Client: The target is PTS sugar transporter subunit IIA from Vibrio, possibly just one domain of it, and the binder is an 89-residue minibinder.

Target sequence: MMGEYQTKQGVLVEIFQGQVRIAMGGLVVTDKVENIHAITINALDGSSSFYLAVDDSNALLFVEDLAELEAVAQVLGIEVEKG

Starting design: MSEKEEKFEKKAMQIFAAVVILFAESDPKKVKKKIDKLRETARELKKEYGGEIDFDEILDILDDLENNPENREKDLLALLEFAMELIAQ

Predicted structure:
Amino acid sequence: MMGEYQTKQGVLVEIFQGQVRIAMGGLVVTDKVENIHAITINALDGSSSFYLAVDDSNALLFVEDLAELEAVAQVLGIEVEKG
Amino acid sequence: MSEKEEKFEKKAMQIFAAVVILFAESDPKKVKKKIDKLRETARELKKEYGGEIDFDEILDILDDLENNPENREKDLLALLEFAMELIAQ
């Protein structure tokens, strides 16, 4: 399976045969798709934040909104997790 | 940006990412592994940068998280708040 998504911030997320590549500025992070997490966190003040997280490298991509997080999660074939 | 500032930013982002990942992690062994890594990183930052930032606070929260799982949500939100302040430095 092959897919890609470019965020509003210009970050390219690619998947090929279960390997995910994220180009974050001058840094390229790769991991197996099972180690990628799409996460929503609701703060005590009622605000929400959205992340694509890479477990093995402790790397984090800030995502602007839920719709974008859901779109990248769909490309990766993963579910959005509620923290 | 100096080499020292780059190191701080990398470790701060590593803390922030590990805390975010912990929100989604349910396996107790993986939780403990992340807690141990967070302790190691916090101690390194305390040693090199421990002036105005209270790294003992994060170490205390990590101890509570490990020993009192009923406090998980409270502890993770506190860690997230600390981590956000850390990356804002």

How does the binder sit?

Consultant: It lays its first helix across a largely hydrophobic patch on the target's strands. Binder M13, F16 and A17 cover the area around target Y51, N58, L60 and F62, with binder V20 nestled among target I39, I41, Y51 and L60. Further along, binder I21 meets target A53, D55 and N58, binder F23 meets target I41 and G83, and binder A24 meets target I39.

From the fourth helix, binder L80 also reaches target I41. From the second, binder K34 forms a salt bridge with target D55 and hydrogen bonds to that residue's backbone and to target N58. Binder E25 lies near D55 too, pairing like charges. All structures and outcomes here are computed rather than measured, with each effect coming from a comparison of predicted interfaces.

Client: Does K34->H make a stronger binder, a weaker one, or no difference?

Consultant: A weaker one, by prediction. The salt bridge and hydrogen bonds to target D55 and N58 come from a long, positively charged lysine. Histidine is shorter and mostly neutral, so it probably cannot stand in, and the variant has no reliable modelled placement on the target.

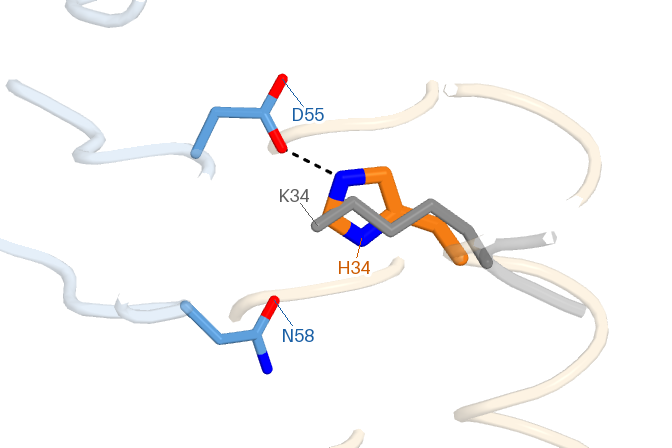
Binder K34->H beside target D55 and N58, with the old side chain in gray, the new one in orange and target residues in blue. In every panel, a dashed line is a polar contact in that particular model; a bond that most other predictions lack is treated as absent in the text.

Client: If the I58->L variant were built, would it beat the current lead?

Consultant: Probably not; they are predicted to be about even. Binder position 58 is in the third helix, and neither residue keeps in contact with the target. The starting design remains the current lead.

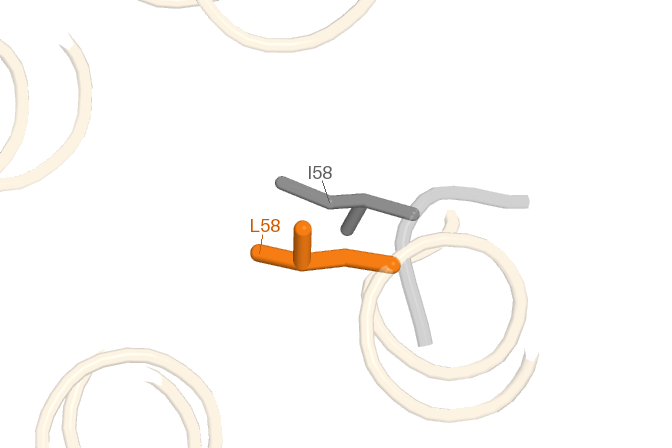
Binder I58->L, with no target residue near enough to draw.

Client: Should we consider Y49->F a downgrade?

Consultant: No, the prediction is essentially a lateral move. The change removes a hydroxyl from the binder's second helix, at a position where neither ring makes lasting contact with the target.

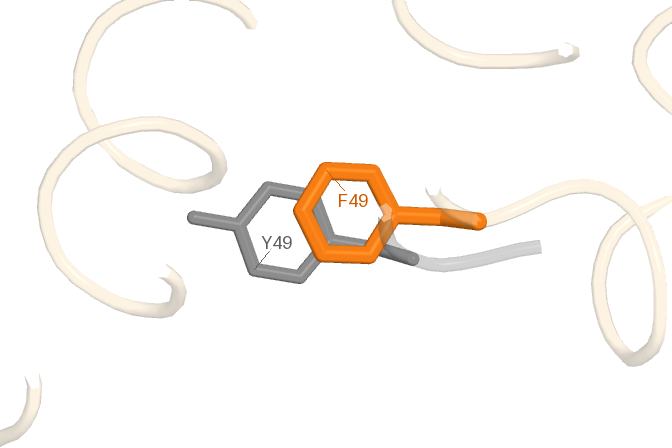
Binder Y49->F, with no target residue within drawing range.

Client: How does A24->G alter recognition of the target?

Consultant: Predicted recognition worsens sharply. The binder's alanine rests its methyl group on target I39, and with glycine the complex has no dependable pose. Glycine removes that hydrophobic contact and tends to loosen helices, so either effect could contribute.

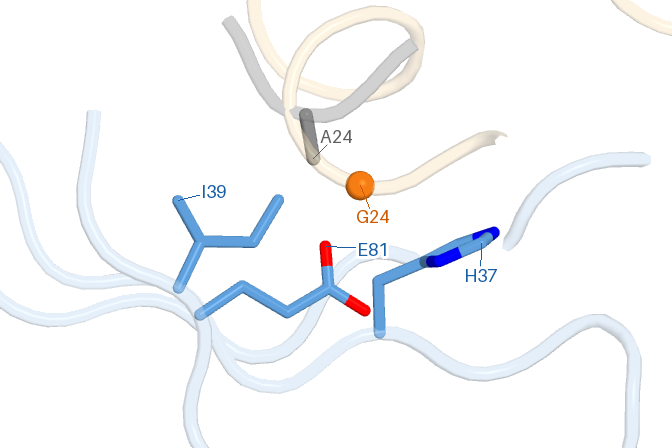
Binder A24->G near target H37, I39 and E81.

Client: Does the F23->Y variant gain or lose affinity?

Consultant: It loses predicted affinity. Binder F23 lies against target I41 and G83, whereas the tyrosine variant cannot be placed with confidence. The ring is retained, which suggests that the added polar hydroxyl is a poor fit here.

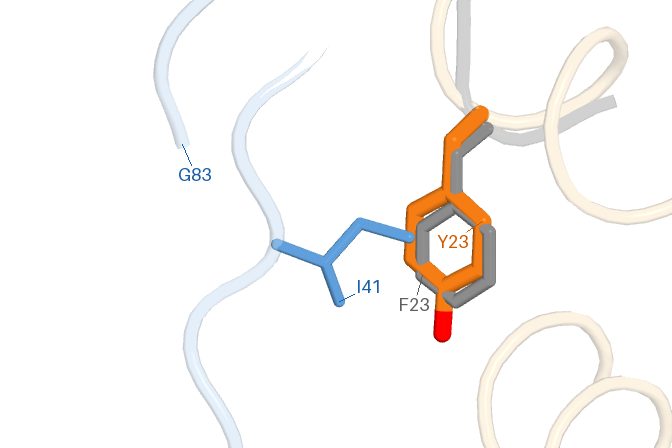
Binder F23->Y next to target I41 and G83.

Client: What does K34->E do to engagement with the target?

Consultant: It is expected to weaken it. Glutamate puts a negative charge where the binder's lysine pairs with target D55, and it cannot donate the hydrogen bonds to D55 and N58. Repulsion is plausible, though the modelled arrangement is too uncertain to show it.

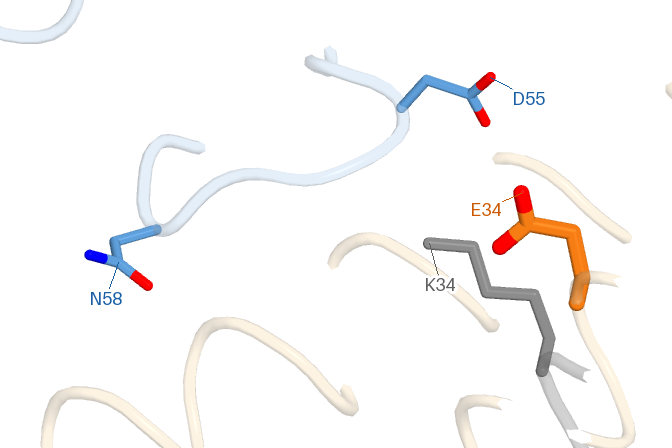
Binder K34->E with target D55 and N58.

Client: Where does F23->M fall: stronger, weaker or unchanged?

Consultant: Weaker, according to the prediction, and with no well-defined pose. Methionine is hydrophobic, but flexible and without a flat face. Taken with tyrosine, this suggests that target I41 and G83 suit phenylalanine's shape as well as its nonpolar character.

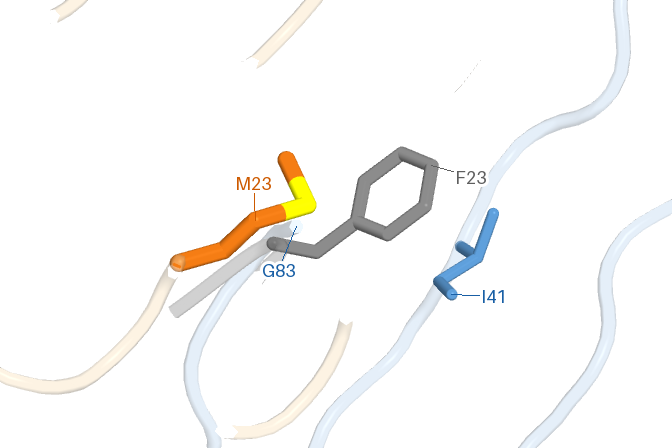
Binder F23->M alongside target I41 and G83.

Client: Would an L80->A variant outdo the current lead?

Consultant: Probably not; it is predicted to fall short. Binder L80 reaches target I41, and shortening it leaves the binding position uncertain. Alanine likely cannot span that gap, and it may also give less support to the binder's own helical bundle.

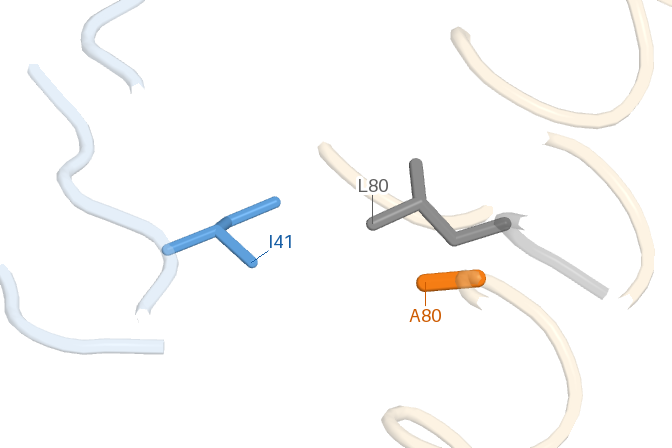
Binder L80->A opposite target I41.

Client: Is A17->Q a step down?

Consultant: Yes, a predicted downgrade. Binder A17 sits against target N58 and L60, while the glutamine variant finds no convincing placement. The helix probably runs too close to the target here to admit a long polar side chain.

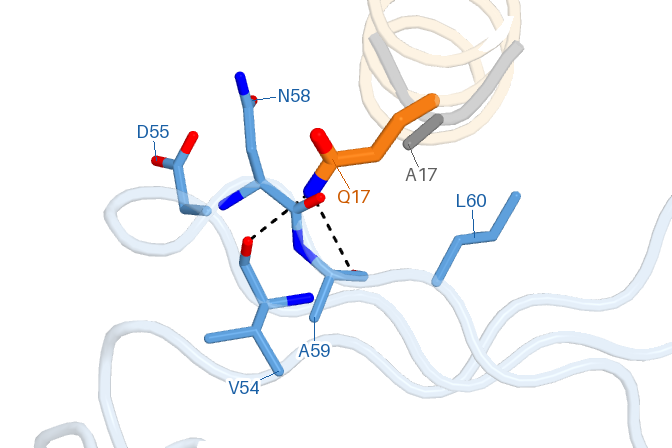
Binder A17->Q among target V54, D55, N58, A59 and L60.

Client: How does F16->L affect the way the binder recognises the target?

Consultant: Modelled recognition improves, and this variant becomes the current lead. The binder's phenylalanine touches target Y51, L60 and F62, and leucine keeps L60 and F62 while giving up Y51. Losing a contact does not itself explain a gain, but the smaller hydrophobic side chain may let the helix settle more comfortably.

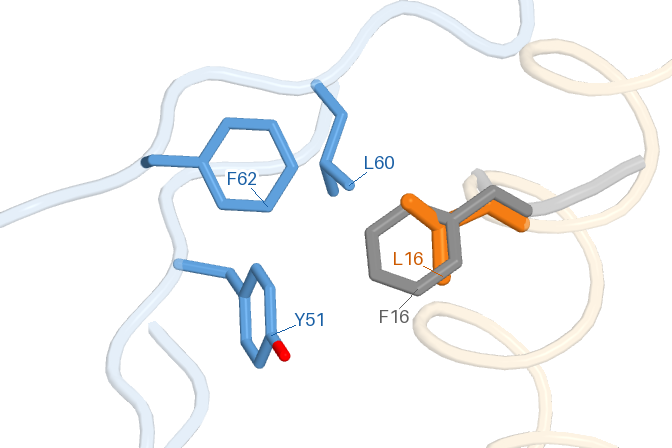
Binder F16->L facing target Y51, L60 and F62.

Client: With L16 carried forward, does V20->I add affinity or cost it?

Consultant: It costs affinity in the prediction. At binder position 20, both valine and isoleucine contact target I39, I41, Y51 and L60, so the contacts alone do not account for the loss. Perhaps valine already fills the space and an extra carbon crowds it.

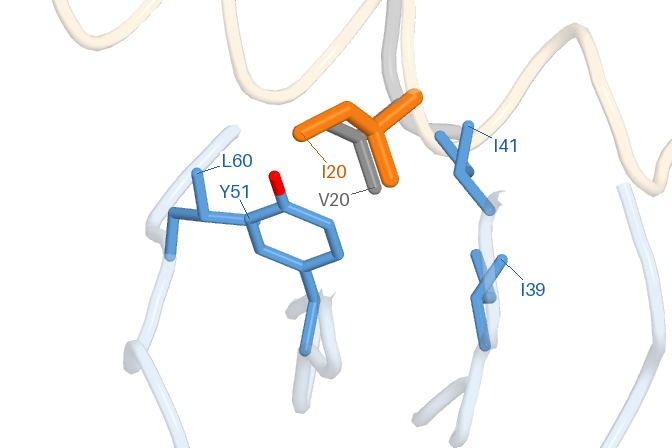
Binder V20->I surrounded by target I39, I41, Y51 and L60.

Client: How would K34->T change engagement?

Consultant: Predicted engagement weakens greatly, and no trustworthy pose emerges. Threonine can form hydrogen bonds, but it is uncharged and probably too short to reach target D55 and N58. Like histidine and glutamate, it lacks the lysine's combination of length and positive charge.

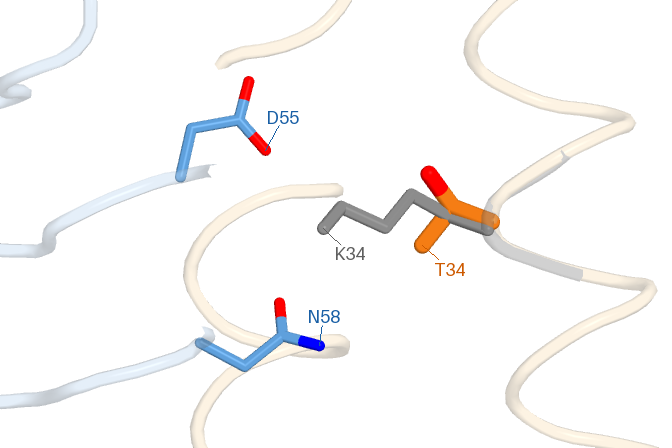
Binder K34->T, laid onto the earlier design's pose, with target D55 and N58.

Client: Which bin does L77->H go in: stronger binder, weaker binder or no change?

Consultant: Stronger binder, as predicted, so it joins L16 in the current lead. In the binder's fourth helix, L77 touches target L44, and histidine keeps that contact while adding target A43. Its flat, polar ring may suit this spot where a strand gives way to a loop. The like-charge approach of binder E25 to target D55 also disappears, which could contribute.

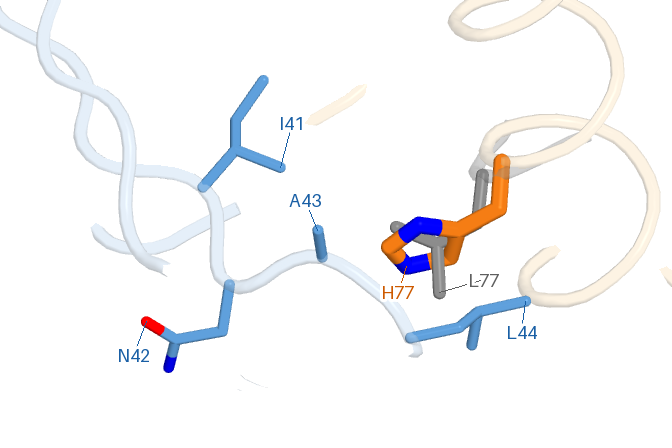
Binder L77->H near target I41, N42, A43 and L44.

Client: Suppose we built F23->S. Would it bind better than the current lead?

Consultant: Probably not; it is predicted to fall far short. At binder position 23, serine keeps the contact with target G83 but loses I41. Elsewhere, binder K34 loses its salt bridge to target D55, and binder H77 loses target A43. This suggests that the phenylalanine helps seat the whole binder, a job that tyrosine and methionine also seem to do less well.

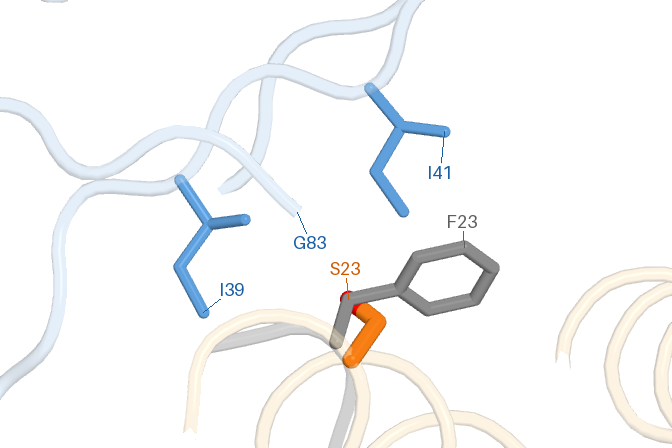
Binder F23->S with target I39, I41 and G83.

Client: Should A24->V count as a downgrade?

Consultant: No, it is a predicted upgrade, and the current lead takes it on. Binder A24 by now touches target E81 as well as I39, and valine has the same partners. Its larger hydrophobic surface probably fills the space better, consistent with the decline seen for glycine. The gain comes even though binder E25 is again close to target D55.

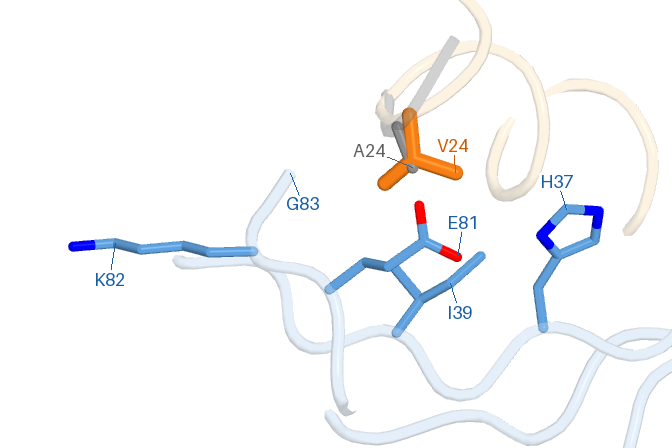
Binder A24->V beside target H37, I39, E81, K82 and G83.

Client: What does K4->R do to recognition?

Consultant: Computed recognition is about the same, so the current lead keeps its lysine. Binder position 4 is near the start of the first helix, where neither positive side chain has a consistent partner on the target.

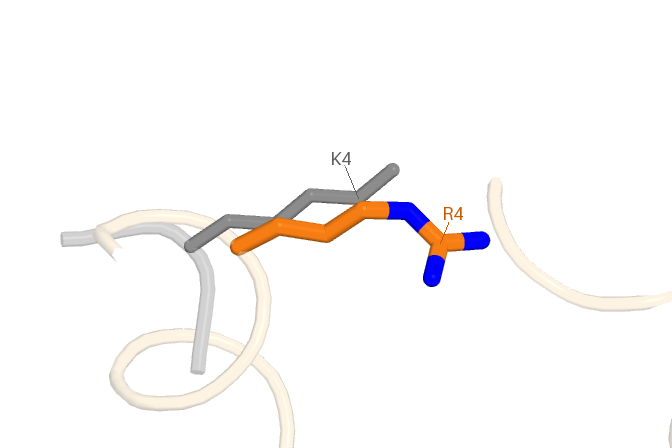
Binder K4->R, with no target residue close enough to show.

Client: Does H77->L gain or lose affinity against the current lead?

Consultant: It is predicted to lose affinity, so histidine stays. Returning binder position 77 to leucine preserves the contact with target L44 but drops A43. Histidine is thus favored with either alanine or valine at binder position 24, which supports the idea that its wider contact matters.

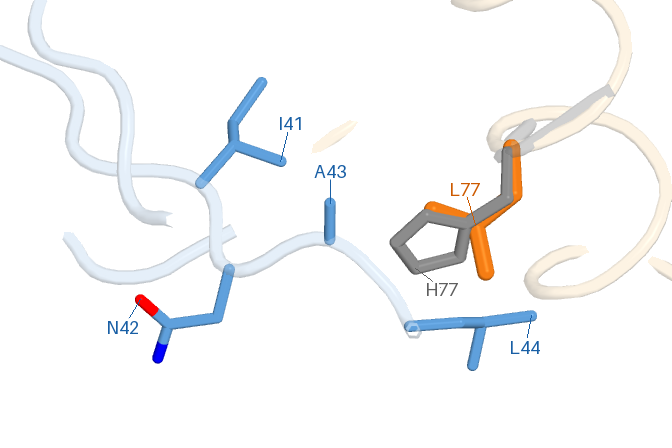
Binder H77->L next to target I41, N42, A43 and L44.

Client: Which design comes out best overall?

Consultant: The one carrying F16->L/A24->V/L77->H. Its predicted binding is far better than the starting design's, and its modelled interface is a confident one.

Final design: MSEKEEKFEKKAMQILAAVVILFVESDPKKVKKKIDKLRETARELKKEYGGEIDFDEILDILDDLENNPENREKDLHALLEFAMELIAQ

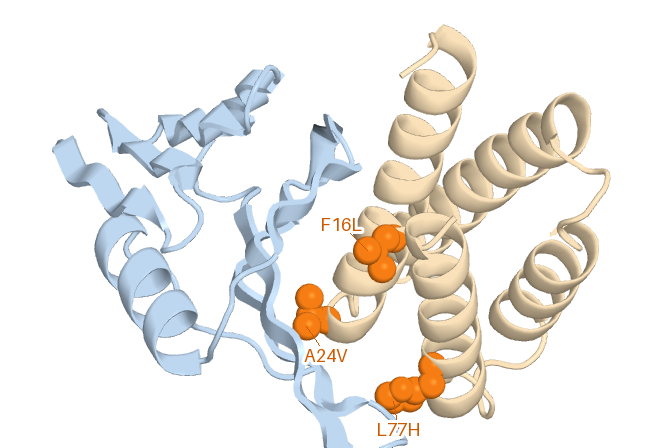
The whole final complex, with the target in pale blue, the binder in pale orange and the side chains that differ from the start as orange spheres.

Client: So what does this target want from a binder?

Consultant: The predictions favor a helix of closely fitted nonpolar side chains over target I39, I41, Y51, L60 and F62. On the binder, that means leucine over phenylalanine at 16, a small alanine at 17, valine over isoleucine at 20, phenylalanine at 23 and valine at 24. Size appears to matter position by position, since 16 benefits from less bulk and 24 from more. Binder M13, Q14 and I21 also touch the target in the final design, but no variant tests them.

Around that patch, the predictions favor binder K34 reaching target D55 and N58, and binder H77 against target A43 and L44. Leucine is preferred to alanine at binder position 80, although it is not among the final design's contacts. Conservative changes at binder positions 4, 49 and 58, off the interface, make little difference.

The changes they disfavor on the binder are shortening the lysine at 34 or reversing its charge, putting a long polar residue at 17, enlarging 20, stripping 24 down to glycine, and replacing the phenylalanine at 23, even with tyrosine.